Student: What surface does this nanobody cover on its target, a Gilliamella phage tail protein?

Target: MNQTYYTVLTQKGVALLDNAISLGIPLKITQMAVGDGNGNITKPDATQTKLVNEVRRAAIDTLFVDNENPCQIIAEQVIPETDGGWFIHEIGLFDDENNLIAVGNYPATYKPNCLEDSSRTQVIRM

Starting nanobody: QVQLVESGGGLVQTGDSLRLSCAASGRTRSILSMGWFRQAPGKERELVAAISGFGGSTYYADFAKGRFTISRDNAKNMLYLRMSSLKPEDTAVYYCAASIYIGVLFPEEDYNYWGQGTQVTVSS

This is the structural model for those sequences.
């Protein structure tokens, strides 16, 4: 069964995460990017090295292990009201060497900026 | 913010065992790795052991292998270091440290949070 919205680890992400778990080699997941999918719903694919169309990249605000599912990591980013003017269709996690670790699609969500009548702060979670 | 508080240090004799504890509080969910460092007088701080919160990987420095055991209790937000067969050269201030990164083989600068340290003194 295909889910409409989902997240996958990239091939590079699987390799780096496996090294970190098995050998203890550092994996510093430091950045989250959002993309507008060039106006379309995206289909995350493990072979990706980048988003379809990245519109913002910034430091992850929160990265933590899910206490109920310790094999899962939750990443969050707050997008301030001064940053926007695009639809969010896709989300990517990057390490400190700019490797795409994980990529997910997202329900089309408009993020306004402060120059628009309806600006707001938004928290993105994957 | 994360606060780390060590305890369990003290004066012991060569061959004794000692268990250090580290209580973590605050935004502890962001901690993905923890470790113990030590600093003897006049020496640089060195990693003793580390443990990942993701996957459970551990690392031990050569001087600690076979004598020290690192462990975590996630429910209590506690980190432990059980030290056995202690030697005078193990005399140092022992520090608890935590990192927001995955893995265990980090240099000191990649640990984001530090405790105040607890003194361990091993006499002849």
């Amino acid at each position: 069964m295909n889910q409409t919205y989902y997240t996958v680890l990239t091939q590079k992400g699987v390799a780096l995460l496996d090294n970190a778990i098995s050998l203890g080699i550092p994996l510093k997941i430091t950045q989250m990017a959002v993309g507008d999918g060039n106006g379309n719903i995206t289909k995350p694919d493990a072979t990706q090295t980048k988003l379809v169309n990245e519109v913002r990249r910034a430091a992850i605000d929160t990265l933590f292990v899910d206490n109920e599912n310790p094999c899962q990591i939750i990443a969050e980013q707050v997008i301030p009201e001064t940053d926007g003017g695009w639809f969010i269709h896709e989300i990517g996690l990057f390490d400190d060497e700019n490797n795409l670790i994980a990529v997910g699609n997202y329900p089309a969500t408009y993020k306004p900026n402060c120059l628009e009548d309806s600006s707001r702060t938004q928290v993105i979670r994957m | 913010q994360v606060q780390l508080v060590e305890s369990g240090g003290g004066l012991v004799q060569t061959g004794d065992s000692l268990r250090l504890s580290c209580a973590a509080s605050g935004r502890t969910r962001s901690i993905l790795s923890m470790g113990w460092f030590r600093q003897a007088p006049g020496k640089e701080r060195e990693l003793v052991a580390a443990i990942s919160g993701f996957g459970g990987s551990t690392y031990y420095a050569d001087f600690a292998k076979g004598r020290f055991t690192i462990s975590r209790d996630n429910a209590k937000n506690m980190l432990y270091l059980r030290m056995s067969s202690l030697k005078p050269e193990d005399t140092a201030v022992y520090y608890c440290a935590a990192s927001i990164y995955i893995g265990v083989l980090f240099p000191e600068e990649d640990y984001n949070y530090w405790g105040q340290g607890t003194q361990v003194t091993v006499s002849s």

Tutor: The site spans a short helix, neighbouring strands and their loops. All structures and binding outcomes here come from computation, not measurement. Numbering runs sequentially along each chain, without an antibody scheme.

Student: The starting design has no reliable pose, so its F106, in CDR3, has no assignable contacts. Would F106R be preferred for engaging the target?

Tutor: Yes, it is predicted to bind far better and becomes the running best. R106 hydrogen-bonds to the backbone of target S22 and rests against G24. Arginine probably suits this helix end because it offers exposed carbonyls a donor, which phenylalanine cannot.

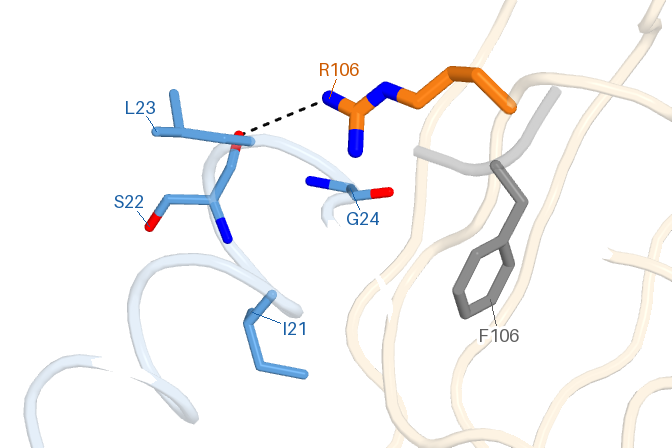
F106R near target S22 and G24, with the old binder laid onto the new pose, the old side chain gray, the new orange and target residues blue. Throughout, dashed lines are the polar contacts of just the one model drawn; the discussion ignores those that don't recur across predictions.

Student: In CDR2, F54 lies against target L17, C71 and I73. Would F54W mature affinity?

Tutor: No, predicted affinity stays about flat, so the change is dropped. W54 keeps those partners and hydrogen-bonds to the backbone of C71, while binder S57 meets target I21. The patch apparently accepts a larger ring without rewarding it.

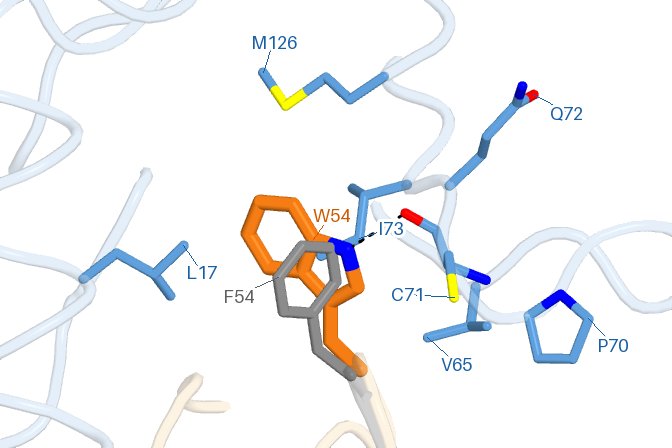
F54W beside target L17, C71 and I73.

Student: Is S30Y/F54W/D110Q stronger, weaker or unchanged? Besides F54's contacts, S30 in CDR1 grazes target L63, and D110 in CDR3 rests on target P26.

Tutor: Far weaker, by prediction. Y30 only brushes target D61, T62 and L63, W54 additionally reaches M126, and Q110 stays on P26. Binder R106 loses target G24. Since F54W alone is neutral, suspicion falls on the other changes.

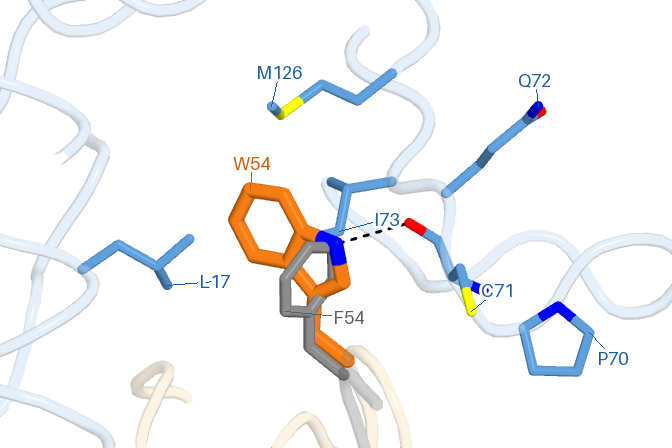
F54W, from this combination, near target C71, I73 and M126.

Student: Would G53L/F54Y disrupt binding? G53 skims target V65 and P70, next to F54's patch.

Tutor: No, it enhances predicted binding and becomes the running best. L53 still only skims those residues, and Y54 keeps target L17, C71 and I73. The contacts explain little, and neither change can be credited alone.

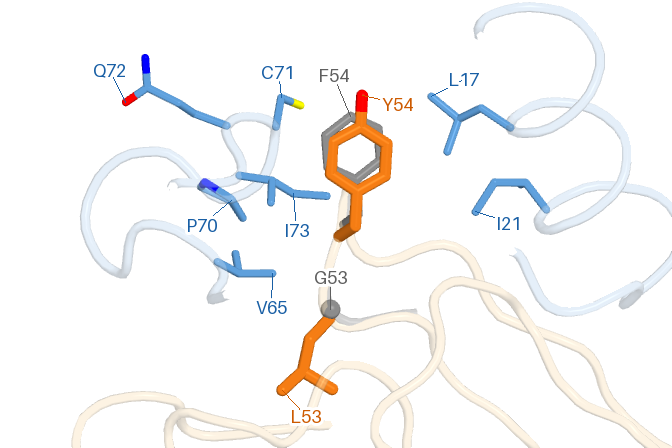
G53L/F54Y near target L17, V65, P70, C71 and I73.

Student: G103, in CDR3, lightly touches target A20 and I21. Would G103V beat the running best?

Tutor: No, it is predicted to bind far worse, with no dependable pose. There may be no room for a side chain against the helix, or the loop may need glycine's flexibility.

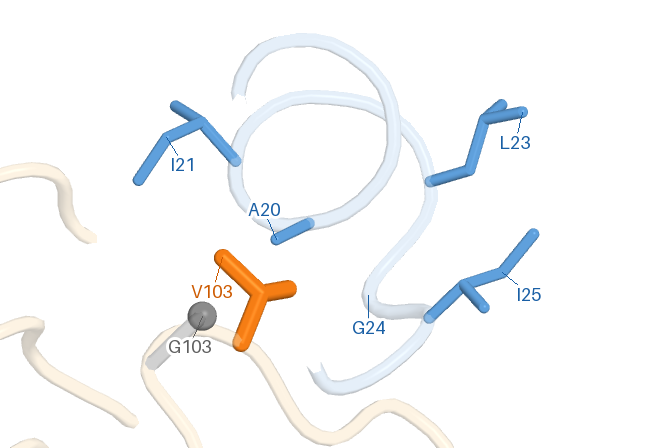
G103V overlaid on the earlier pose, beside target A20 and I21.

Student: Would S30N/G55R/P107K count as affinity-maturing? S30 grazes target L63, G55 shares a backbone hydrogen bond with target P70, and P107 has no lasting contact.

Tutor: Yes, modelled affinity improves, making this the running best. R55 keeps the backbone bond and adds packing on target C71. N30 brushes target T62 and L63, K107 makes no stable contact, and binder R29 gains target T62. The added packing may help, but the changes cannot be separated.

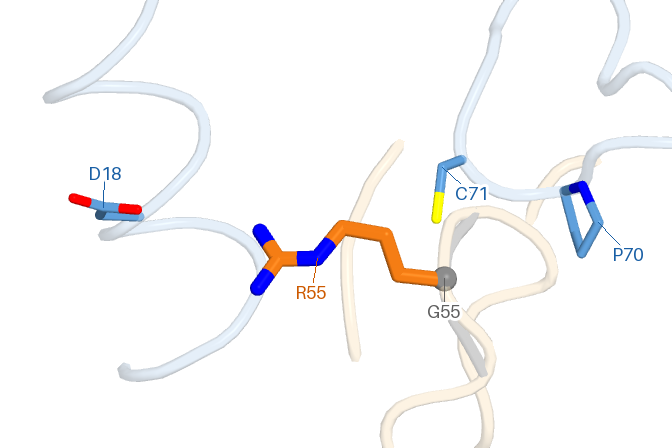
G55R near target D18, P70 and C71.

Student: Which way does R29Q/S52R/D110T go? R29 lies on target T62 and F64 and forms a salt bridge with E76. S52 grazes target I21, and D110 meets P26.

Tutor: It is a far weaker binder in the prediction, with no settled pose. Glutamine cannot supply the salt bridge, and arginine at 52 might crowd the helix, though any of the changes could be responsible.

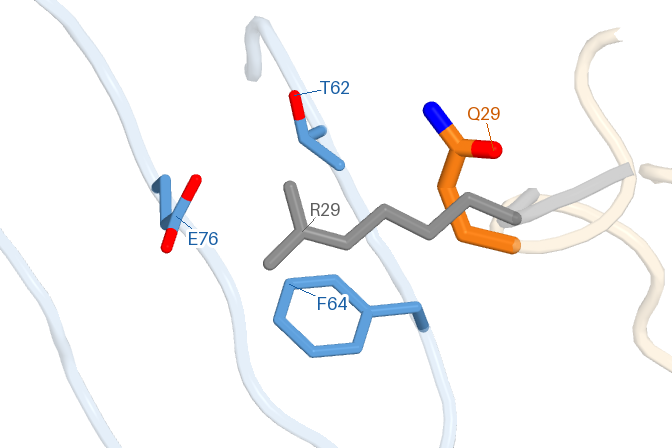
R29Q overlaid on the earlier pose, near target T62, F64 and E76.

Student: L53 skims target V65 and P70, while R106 bonds to the S22 backbone and lies along L23 and G24. Would L53I/R106S disrupt binding?

Tutor: Yes, predicted binding weakens. I53 settles against target V65, but S106 holds nothing steadily, probably being too short. Binder R29 also loses target T62 and E76, and binder Y101 loses target P26, suggesting a wider loosening.

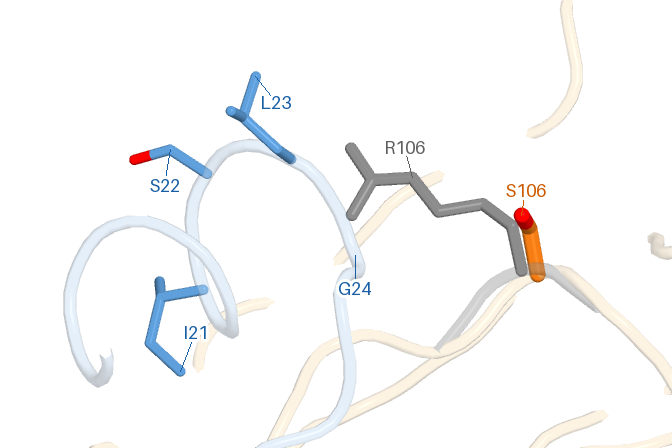
R106S near target S22, L23 and G24.

Student: Would N30Y/L32V be preferred? N30 brushes target T62 and L63, and L32 sits on L63 and F64.

Tutor: No, the running best is expected to bind better. Y30 packs against target T62, and V32 trades its predecessor's partners for V65. Again binder R29 loses T62 and E76, and binder Y101 loses P26. Either change might shift how CDR1 lies on the strand.

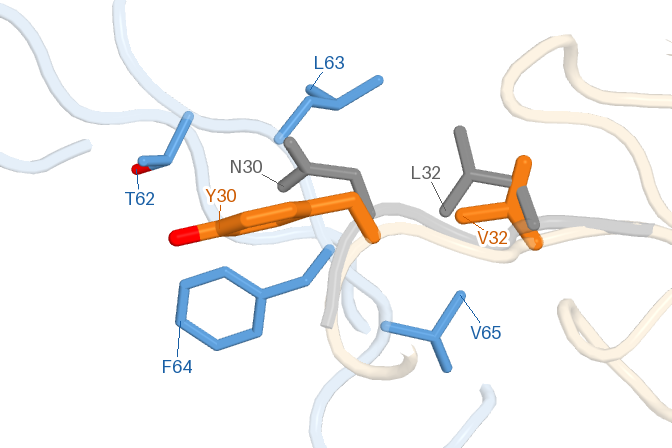
N30Y/L32V along target T62, L63, F64 and V65.

Student: In CDR3, Y101 covers target P26 and K28, and L105 also presses on P26. Would Y101G/L105Q mature affinity?

Tutor: No, computed affinity erodes sharply. G101 merely grazes target L27 and K28, although Q105 stays on P26 and binder N30 gains a hydrogen bond to target L63's backbone. Aromatic rings pack well against proline, so losing tyrosine is a plausible cause.

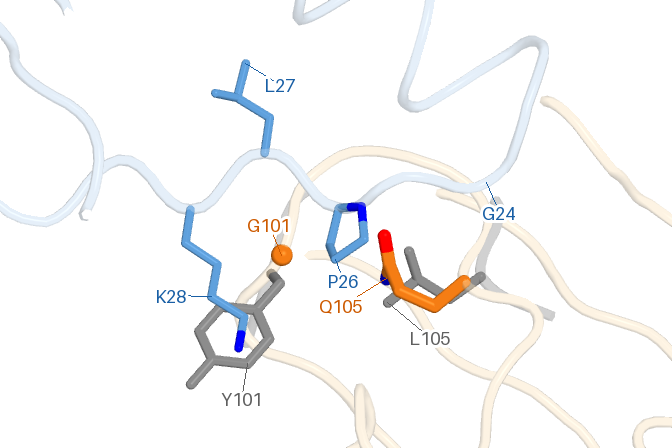
Y101G/L105Q near target P26, L27 and K28.

Student: S57 lightly touches target I21, and G103 touches A20 and I21 just as lightly. Is S57G/G103L stronger, weaker or the same?

Tutor: Far weaker, as modelled, and the pose becomes uncertain. This fits position 103 needing glycine, although S57G may contribute.

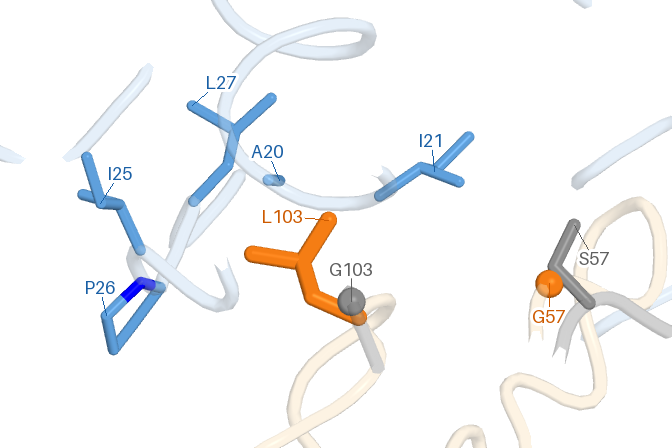
S57G/G103L near target A20 and I21.

Student: Would Y101D, replacing the ring on target P26 and K28, disturb binding?

Tutor: Yes, predicted binding is badly disrupted, and no reliable pose remains. Aspartate might seem a natural partner for K28, but this lone change suggests that broad packing matters more here than complementary charge.

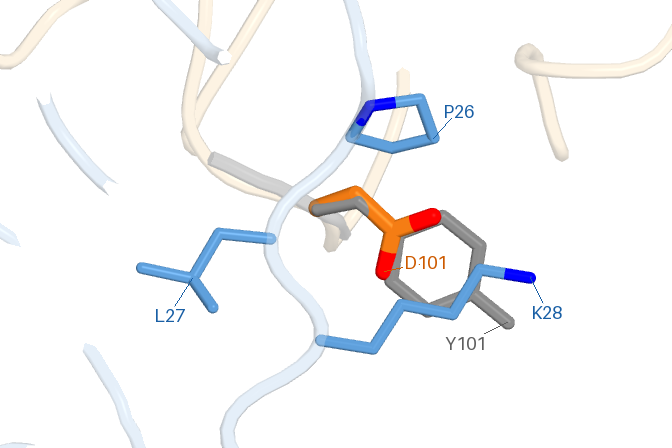
Y101D overlaid on the earlier pose, beside target P26 and K28.

Student: Would Y101H/L105R be favored? Both original residues rest on target P26, with Y101 also reaching K28.

Tutor: No, the prediction strongly favors the running best, and the mutant has no clear pose. Histidine is smaller and more polar than tyrosine, and arginine brings positive charge near target K28. Either could spoil the packing around P26.

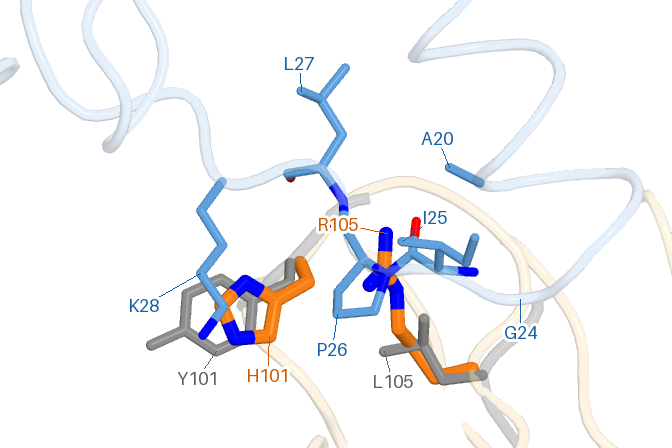
Y101H/L105R overlaid on the earlier pose, near target P26 and K28.

Student: R55 bonds to target P70 through its backbone and leans on C71, while G103 skims A20 and I21. Would R55L/G103I improve affinity?

Tutor: No, predicted affinity falls steeply, with no trustworthy pose. Valine, leucine and isoleucine at 103 all accompany this result, so added bulk there is the likelier cause, leaving R55L's effect unknown.

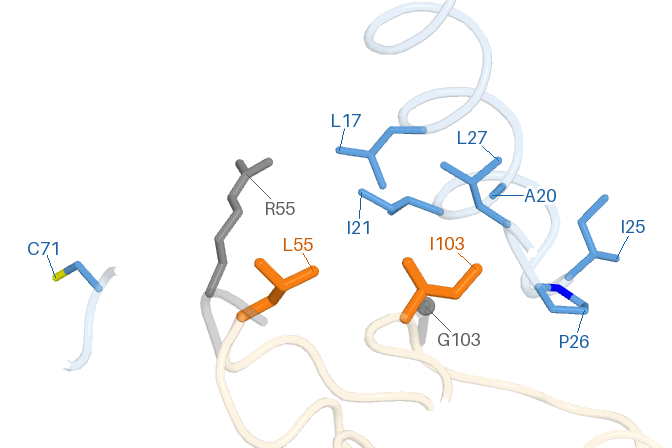
R55L/G103I near target A20, I21 and C71.

Student: Where does S57D/I102T/D110T fall? I102 nestles among target L17, L27, I29 and I73 and shares a backbone hydrogen bond with L27. S57 grazes target I21, and D110 rests on P26.

Tutor: It is computed to be far weaker, without a convincing pose. Small, polar threonine probably fills that hydrophobic pocket poorly, but the accompanying changes prevent firm blame.

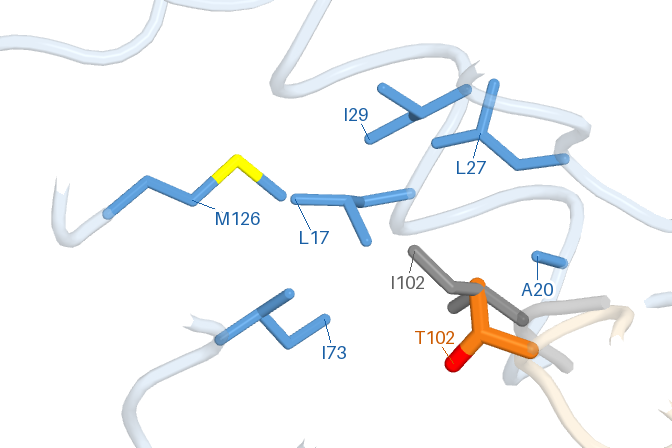
I102T overlaid on the earlier pose, among target L17, L27, I29 and I73.

Student: Would L32I/V104E disrupt binding? L32 sits on target L63 and F64, while V104 packs against I21 and has a backbone hydrogen bond with A20.

Tutor: Yes, modelled binding is weaker. I32 keeps target L63 but swaps F64 for V65, and E104 retains valine's contacts. Binder Y101 loses target P26, and binder R29 approaches the like-charged target R125. Repulsion, the lost packing or glutamate's charge beside hydrophobic I21 could each contribute.

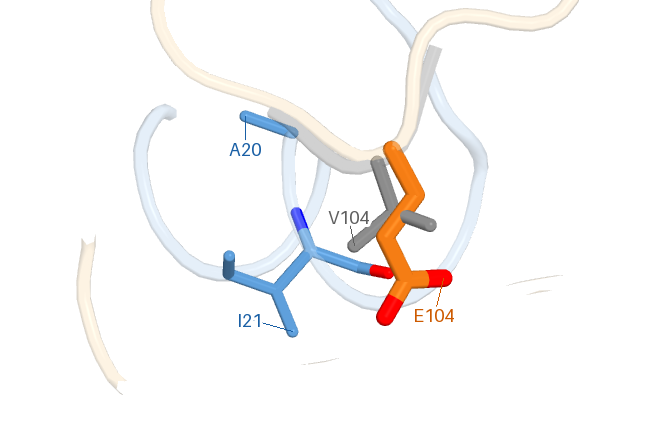
V104E beside target A20 and I21.

Student: Which design is best overall?

Tutor: The one carrying S30N/G53L/F54Y/G55R/F106R/P107K, which has a confident modelled interface and is predicted to bind far better than the start.

Final nanobody: QVQLVESGGGLVQTGDSLRLSCAASGRTRNILSMGWFRQAPGKERELVAAISLYRGSTYYADFAKGRFTISRDNAKNMLYLRMSSLKPEDTAVYYCAASIYIGVLRKEEDYNYWGQGTQVTVSS

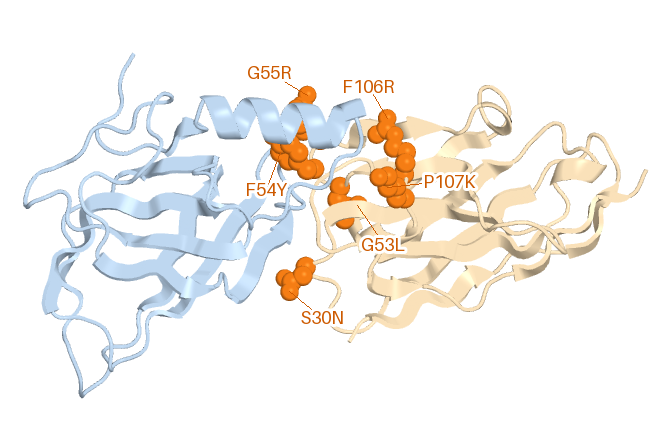
The final complex, with the target pale blue, the binder pale orange and side chains that differ from the start as orange spheres.

Student: So what does this target want from a binder?

Tutor: The predictions favor hydrophobic packing secured by backbone hydrogen bonds. In CDR3, that means tyrosine at 101 and leucine at 105 over target P26, with D110 alongside, isoleucine at 102 in the pocket by target L27, and valine at 104 against I21. Position 103 favors glycine, and 106 a long donor such as arginine that reaches target S22's backbone.

In CDR2, they favor an aromatic ring at 54 on target L17, C71 and I73, with R55 bonded to P70. In CDR1, they favor arginine at 29 for target E76 and leucine at 32 for L63 and F64.

The clearest things to avoid, by prediction, are bulk at 103 and aspartate at 101. Mutants with tyrosine at 30, beta-branched residues at 32, or replacements for D110 or CDR3's hydrophobic residues also fare worse, though that evidence mostly comes from combined changes.